Side-chain swaps in a nanobody against an actinomycete NUDIX domain-containing protein

This site on a NUDIX domain-containing protein from Actinomycetes mixes charged side chains, many of them acidic, with aromatic and aliphatic ones. A binder has to cover the nonpolar surface without burying the neighboring charges unpaired. All structures here are computed, and each effect comes from comparing predicted interfaces, not from measurement.

Target sequence: MSTPHRPSARVLLVDEQDRLLLFLDGLKEKFWLTPGGGIDPGETVEEAALRELREETGLIVAPDSLGAVVATTSGYYLADWDGVIRSATDTYFFVRTAHFTPDTSGFTDYERETVQEHRWWTPAEIADAPPSVVPWGLAGLLPGLLAGRMPAAPVALPWHHPGVTP

Starting nanobody: QVQLVETGGGLVQPGGSLRLSCTASGFTFSDSDMHWVRQAPGKGLEWLSGIDGDSGEAFYADSVKGRFTISRDNAKNTLYLQMNSLQPDDTAVYFCAKRVDSSLHVGMQYWGQGTQVTVSS

Predicted starting complex, target first:
Amino acid sequence: MSTPHRPSARVLLVDEQDRLLLFLDGLKEKFWLTPGGGIDPGETVEEAALRELREETGLIVAPDSLGAVVATTSGYYLADWDGVIRSATDTYFFVRTAHFTPDTSGFTDYERETVQEHRWWTPAEIADAPPSVVPWGLAGLLPGLLAGRMPAAPVALPWHHPGVTP
Amino acid sequence: QVQLVETGGGLVQPGGSLRLSCTASGFTFSDSDMHWVRQAPGKGLEWLSGIDGDSGEAFYADSVKGRFTISRDNAKNTLYLQMNSLQPDDTAVYFCAKRVDSSLHVGMQYWGQGTQVTVSS
């Protein structure tokens, strides 16, 4: 009876000019997404965040530099490989870095097929971001993070489509 | 921008029939796999049926097989669900859904706002 759950770790990665790294992912309909992905068996959410940064960008971050969770989103999705409805929770960290060009050599074959490009988005662009930029609610969250104001508890952000909540 | 709008819900007596429609815009409908999902009051989401964009092949959950028929009209950008032999436990909000091929986030999907189906005597 229980809905299977898929936890993911994601990182709001900003450079010294406060620009946020997003990847454009999808074949026909495309979304701008943070680095991140599913948590492997036996992994903590922090370990997954560090692994995904390395795999998708080449960036190596010391574990103690990851900081506290700043946001979460939760929703449901239909898995196309087995037709099962699953719940998902994305956990977001905030990390500062020097600007770099992501090293995407660690992408899987499927990621290479669907990931079209990367882009460092300015705060002004995020403030006006279209619904294809995920997570939703980022325009309200990011200015405080950039100013060094960390939330006392993770901010719950809306899932990226209506009608599905945990 | 992708939009999905469900219509055709309503009140029907047990044993009755309804046909739901989902009008799509903002993407190439004929290339897209489409699905019907429902949520009964106080329950989780339940997948009902899907139809491939490429092959046109239809798939059904056991709970609706033989009673529900999914179909599509690509010229009208419209997905259909014919529901026969409706029973009170079919009462739910019915959504159409479009999957997005995304590797960085498996939860990328578009859903409509849903249409209410109520089966009661």
């Amino acid at each position: 009876m229980s809905t299977p759950h898929r936890p993911s770790a994601r990182v709001l990665l900003v450079d010294e000019q406060d620009r946020l790294l997003l990847f454009l992912d999808g074949l026909k309909e495309k979304f701008w997404l943070t680095p991140g992905g599913g948590i492997d068996p036996g992994e903590t959410v922090e370990e997954a965040a560090l692994r995904e940064l390395r795999e998708e960008t080449g960036l190596i971050v010391a574990p103690d530099s990851l900081g506290a969770v700043v946001a979460t989103t939760s929703g449901y999705y239909l898995a196309d490989w087995d037709g099962v409805i699953r719940s998902a929770t994305d956990t977001y960290f905030f990390v500062r870095t020097a600007h770099f060009t992501p090293d995407t050599s660690g992408f899987t074959d499927y990621e290479r097929e669907t990931v079209q490009e990367h882009r460092w988005w300015t705060p002004a662009e995020i403030a006006d971001a279209p619904p294809s930029v995920v997570p939703w609610g980022l325009a309200g969250l990011l200015p405080g993070l950039l100013a060094g104001r960390m939330p006392a508890a993770p901010v719950a952000l809306p899932w990226h489509h209506p009608g599905v909540t945990p | 921008q992708v939009q999905l709008v469900e219509t055709g819900g309503g009140l029907v007596q047990p044993g009755g029939s309804l046909r739901l429609s989902c009008t799509a815009s903002g993407f190439t409908f004929s290339d897209s796999d489409m699905h019907w999902v429902r949520q009964a009051p106080g329950k989780g989401l339940e997948w009902l049926s899907g139809i491939d964009g490429d092959s046109g092949e239809a798939f059904y959950a056991d709970s609706v097989k033989g009673r529900f028929t999914i179909s599509r009209d690509n010229a009208k950008n419209t997905l259909y669900l014919q529901m026969n032999s409706l029973q009170p436990d079919d009462t739910a909000v019915y959504f159409c859904a479009k999957r997005v091929d995304s590797s960085l986030h498996v939860g990328m999907q578009y859903w409509g706002q849903g249409t209410q189906v109520t089966v009661s005597s």

Numbering is sequential along each chain and follows no antibody scheme. Each variant is made from the best design so far, initially the starting nanobody, and swaps lie in its CDR3 loop unless noted.

S103R replaces a serine that hydrogen-bonds to target T114, lies against target Y110 and E111, and makes a backbone hydrogen bond to target D25. The variant is predicted to be a weaker binder than the starting design. Its pose is uncertain, but arginine may be too long for the serine's niche.

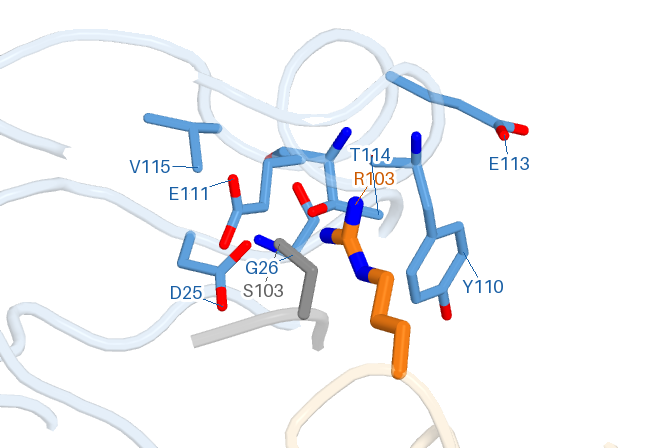
S103R laid onto the earlier pose near target D25, Y110, E111 and T114, with the old side chain gray, the new one orange and target residues blue. The close-ups each come from a single predicted structure, whose polar contacts are dashed; only those that persist from model to model count as bonds in the text.

S102H changes the adjacent serine, which hydrogen-bonds to target D25. Of the two designs, the better predicted binder is the starting one. The histidine cannot be placed reliably, so crowding by its ring is only a possible cause.

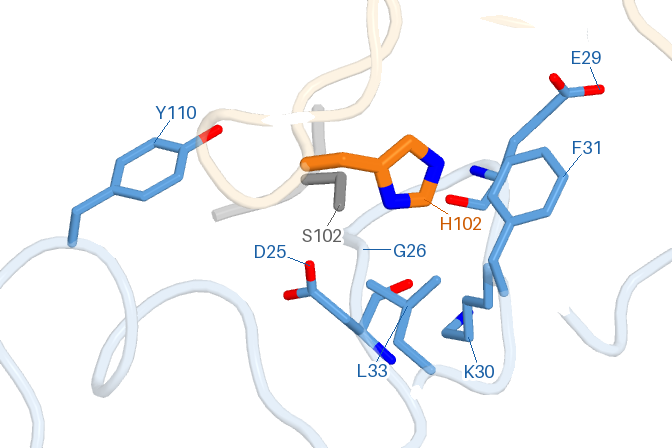
S102H with target D25, F31 and L33.

H105L removes a histidine that rests on target R10, L33 and W159 and hydrogen-bonds to target D90. As far as predicted binding goes, the swap is about neutral, and it is not kept. Nonpolar contact might offset the missing hydrogen bond, though there is no dependable pose to confirm this.

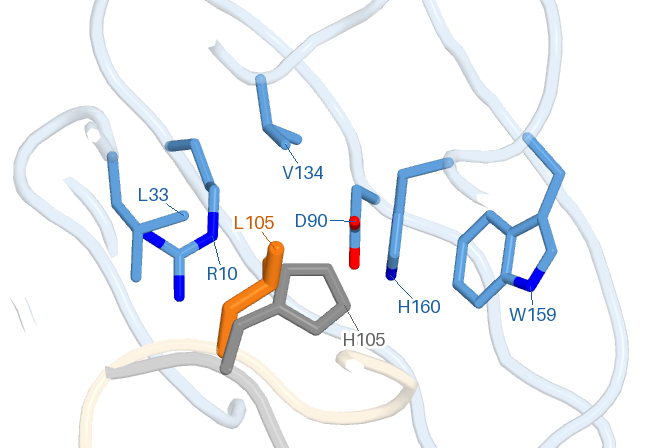
H105L with target R10, L33, D90 and W159.

S103R and L104Y together alter the serine beside target T114 and a leucine that contacts target F23, D25, E111 and V115, with backbone hydrogen bonds to target R10 and D25. As modeled, the pair appears to impair binding. Both swaps add bulk, but the geometry is unresolved, and since S103R is unfavorable alone, the tyrosine's share is unknown.

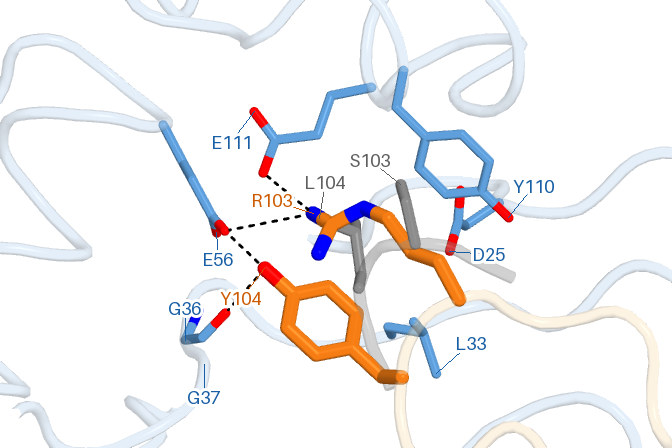
S103R and L104Y with target D25, E56, Y110 and E111.

S102V and Q109N replace the serine bonded to target D25 and a glutamine that lies along target Y77 and L78, hydrogen-bonding to the latter's backbone. The predicted binding outlook is positive, and both swaps are carried forward. V102 sits against target D25 and L33, while N109 retains the glutamine's contacts and adds packing and a backbone hydrogen bond with target H161. Elsewhere, binder D101 and V106 lose packing against target L27 and W81, respectively. Either the added nonpolar contact or the shorter amide could be responsible, as neither is tested alone.

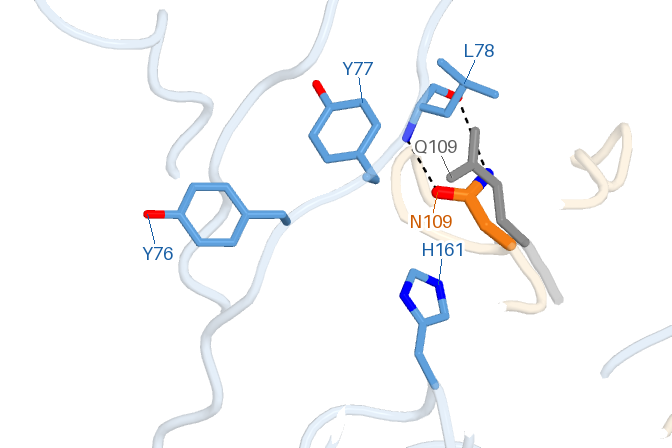
Q109N with target Y77, L78 and H161.

S103R is made in this new background, where the serine still meets target D25, Y110, E111 and T114. Per the model, binding moves downward relative to the best design so far. The arginine forms a salt bridge with target D80 and a hydrogen bond with target Y110, but the hydrogen bond to target T114 disappears, and binder V100 and M108 lose some packing. The new charge pair apparently does not repay the disturbed fit.

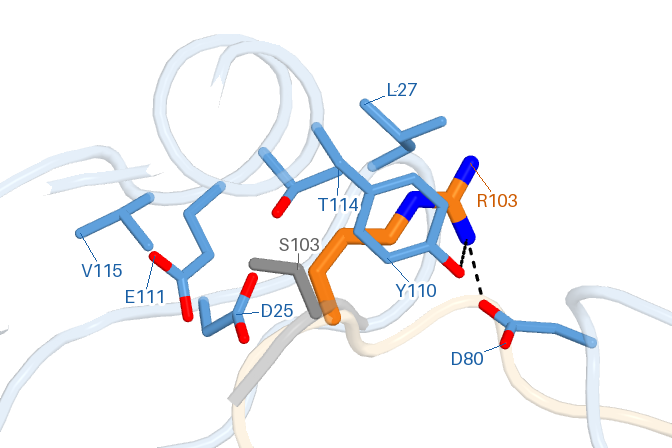
S103R with target D25, D80, Y110 and T114.

L104H replaces the leucine nestled among target F23, D25, E56, E111 and V115. The variant is expected to be a weaker binder than the best design so far. Histidine preserves the backbone hydrogen bonds but packs only against target F23 and L33, and binder H105 loses its contacts with target R10 and D90. A flat, polar ring probably fills this pocket poorly and unsettles its neighbor.

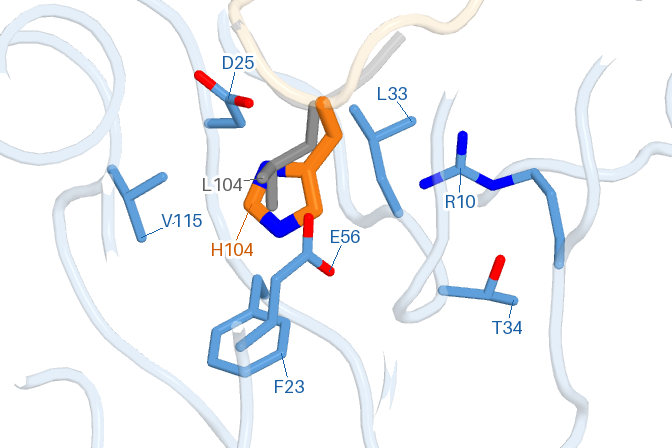
L104H with target R10, F23, D25 and L33.

D101A trims an aspartate whose backbone hydrogen-bonds to that of target L27. Neither the variant nor the best design so far is clearly the better predicted binder, so aspartate stays. Alanine merely grazes target G26, L27, Y110 and T114, and the result suggests that the carboxylate contributes little.

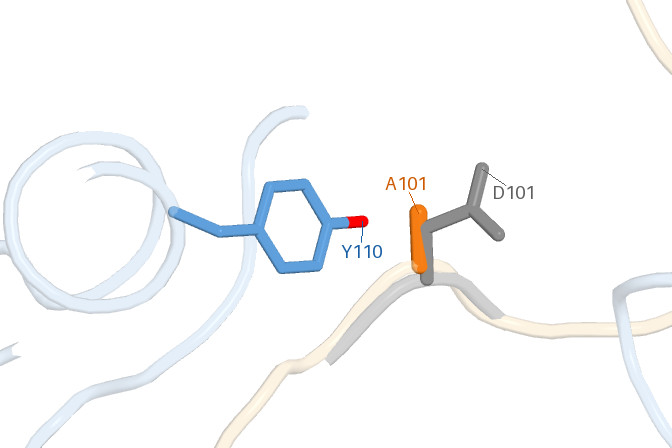
D101A with target Y110.

L104E puts a carboxylate in place of the leucine touching target F23, D25, E56, E111 and V115. For predicted binding, the swap is strongly detrimental. No trustworthy pose emerges, but burying a negative charge among acidic residues would plausibly incur both repulsion and a desolvation cost.

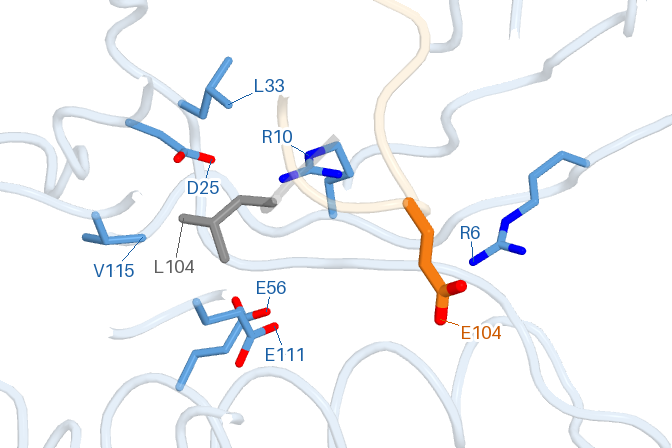
L104E laid onto the earlier pose near target R10, D25, E56 and E111.

V100I lengthens a valine that leans on target E29 and F31. The modeled swap appears to leave binding essentially unaffected and is not retained. Isoleucine touches the same residues, so its extra carbon seems to be accommodated without benefit.

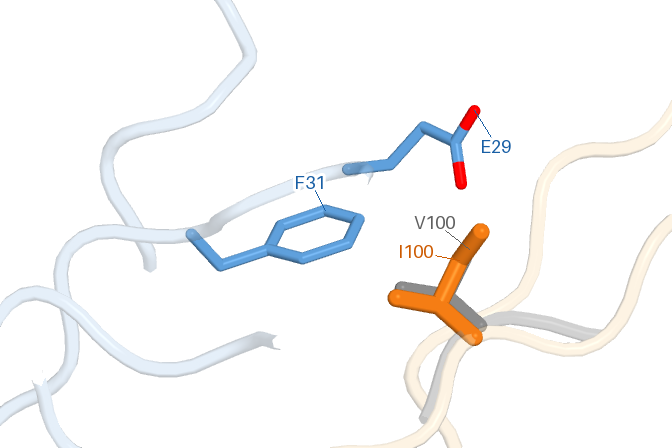
V100I with target E29 and F31.

V106A shortens a valine in contact with target R6 and Y77. The computed outlook for binding is favorable, and this variant becomes the best design so far. Alanine keeps both partners, and binder framework residue V37 gains contact with target I85. The nanobody may settle a little differently, but the local contacts do not explain the gain.

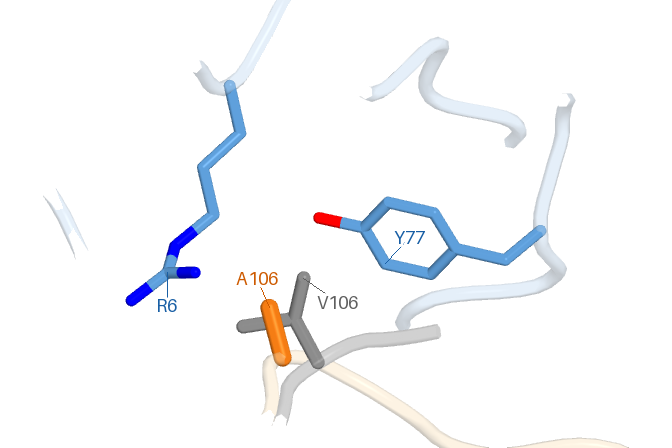
V106A with target R6 and Y77.

R99F replaces an arginine that runs along target L78, A79 and D80 and hydrogen-bonds to the A79 backbone. Predicted binding moves sharply downward. Phenylalanine still touches target L78 and D80 but loses A79. Binder H35 and F59 part from target W81, and binder A106 from target R6, although framework residues L45 and W47 gain contacts. This acidic target loop probably prefers a positively charged hydrogen-bond donor to a nonpolar ring.

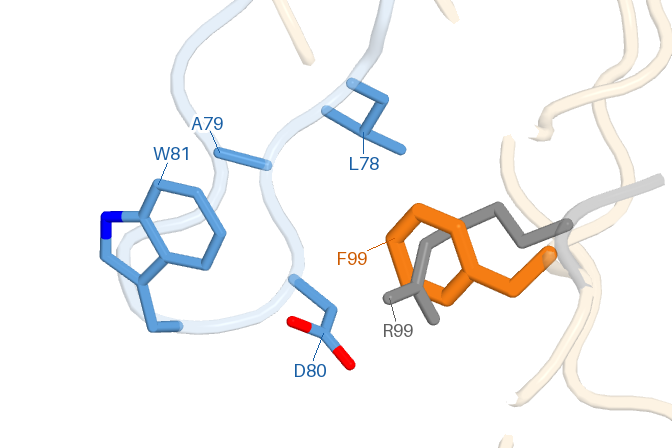
R99F with target L78, A79, D80 and W81.

H105R exchanges the histidine that contacts target R10 and L33 and hydrogen-bonds to target D90. The variant is modeled as a weaker binder than the best design so far. Arginine makes a salt bridge to target D90 and a hydrogen bond to target H160, but brings its charge close to target R10, while binder R99 loses its hold on target L78 and A79. Since uncharged leucine is tolerated here in the starting design, repulsion and extra length are plausible causes.

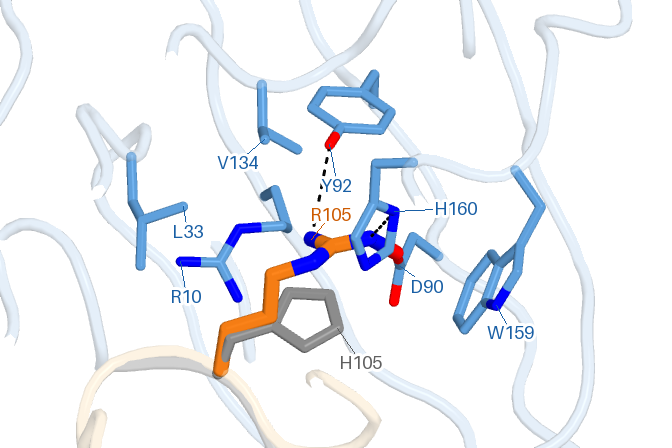
H105R with target R10, L33, D90 and H160.

D52S and A106F change a CDR2 aspartate that only brushes target W81 and the alanine beside target R6 and Y77. Between this variant and the best design so far, the prediction favors neither, and the swaps are set aside. S52 has no persistent target contact, while F106 reaches target R6, S8 and Y77. Unless the swaps offset each other, position 106 has room for a ring, so size alone is unlikely to explain alanine's advantage over valine.

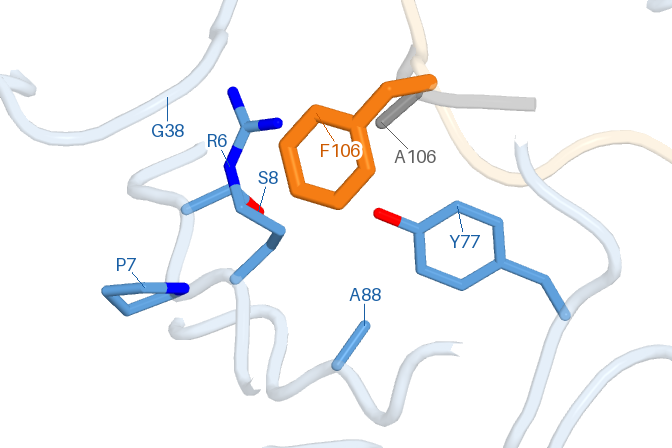
A106F with target R6, S8 and Y77.

A106Q and G107Y enlarge that same alanine and a glycine lying just within reach of target Y77. In terms of predicted binding, the pair is highly detrimental. Q106 hydrogen-bonds to target D90 and Y107 lies against target Y77 and W81, but binder R99 loses its packing with target L78 and its bond to target A79, and binder Y110 leaves target E29. The added bulk may displace CDR3, though the effect cannot be assigned to either swap.

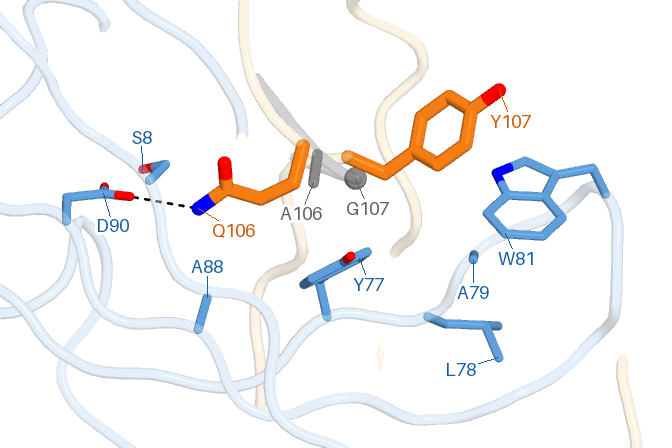
A106Q and G107Y with target Y77, W81 and D90.

H35W and S103I replace a CDR1 histidine touching target L78 and W81 and the serine bonded to target T114. The modeled combination appears to impair binding severely. With no reliable pose, loss of the serine hydroxyl and crowding by either larger residue all remain possible reasons.

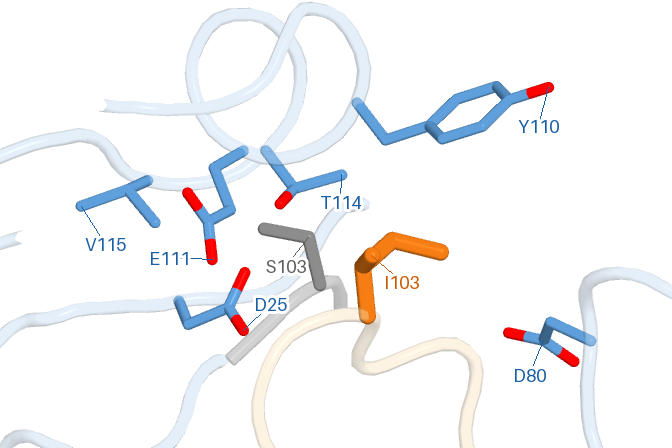
S103I with target D25, Y110, E111 and T114.

Y110I replaces the binder tyrosine that rests against target E29 and F31. The predicted effect on binding is positive, and the swap is carried forward. Isoleucine keeps both partners, binder V102 gains contact with target F31, and binder A106 loses target Y77. A more compact side chain may let the loop close more snugly around target F31.

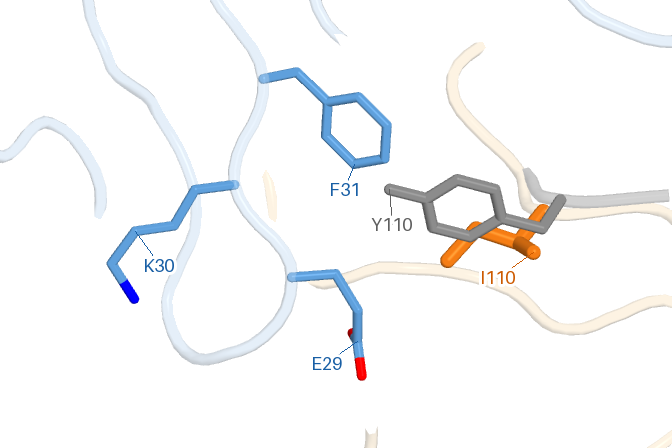
Binder Y110I with target E29, K30 and F31.

G107R and N109V alter the glycine, now making a backbone hydrogen bond to target H160, and the asparagine that contacts target Y77 and L78 and bonds to the L78 backbone. Per the model, binding falls steeply relative to the best design so far. R107 touches target Y77 but sits near the like charge of target R6. V109 keeps the packing and gains a backbone hydrogen bond to target H160, but lacks the bond to target L78. Repulsion, loss of glycine's flexibility and loss of the amide could each contribute.

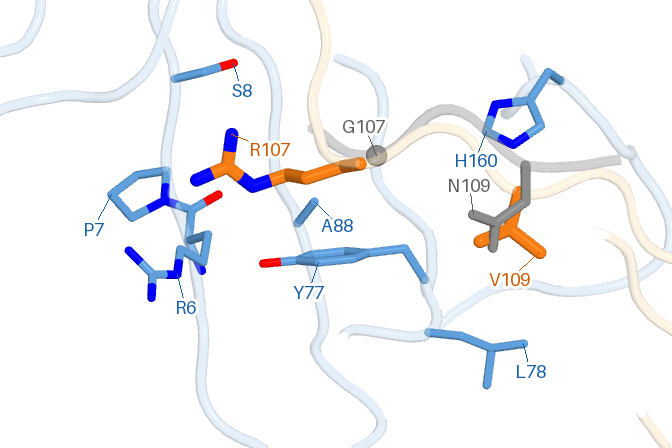
G107R and N109V with target R6, Y77, L78 and H160.

The best design overall carries S102V, V106A, Q109N and Y110I. It is predicted to bind far better than the starting nanobody, and its interface is modeled with confidence.

Final sequence: QVQLVETGGGLVQPGGSLRLSCTASGFTFSDSDMHWVRQAPGKGLEWLSGIDGDSGEAFYADSVKGRFTISRDNAKNTLYLQMNSLQPDDTAVYFCAKRVDVSLHAGMNIWGQGTQVTVSS

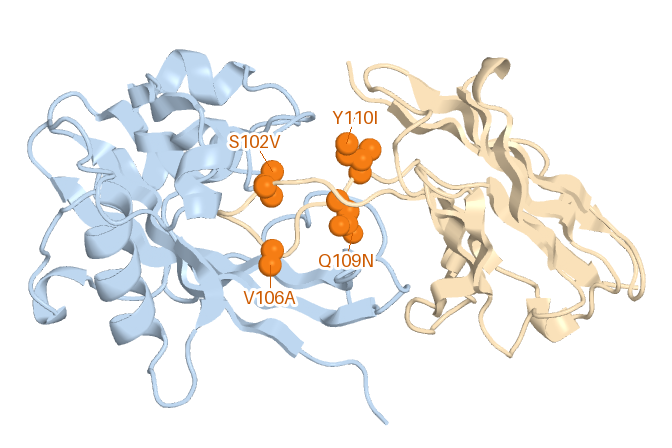
The whole final complex, with the target pale blue, the binder pale orange and side chains that differ from the start as orange spheres.

The predictions favor an interface carried mainly by CDR3, with support from the binder's framework and salt bridges from binder D31 and K98 to target K28 and E29. At its center, they favor arginine at 99 along target L78 to D80, a small hydroxyl side chain at 103 for target T114, and leucine at 104 in the acid-lined pocket by target F23 and V115. Aliphatic residues at binder positions 100, 102 and 110 gather around target F31, as does the untested binder M108. A short amide at 109 suits the backbone of target L78, although its benefit cannot be separated from that of valine at 102.

Binder position 106 does better with alanine than valine, while 100 tolerates isoleucine, 101 alanine and, less certainly, 105 leucine. The predictions argue against histidine at 102, arginine at 103 or 105, polar and especially acidic residues at 104, and phenylalanine at 99. Glycine is the safer choice at 107, though its replacements are tested only alongside other swaps. Across this site, a new salt bridge is not expected to help if it disturbs the packing and hydrogen bonds that seat the loop.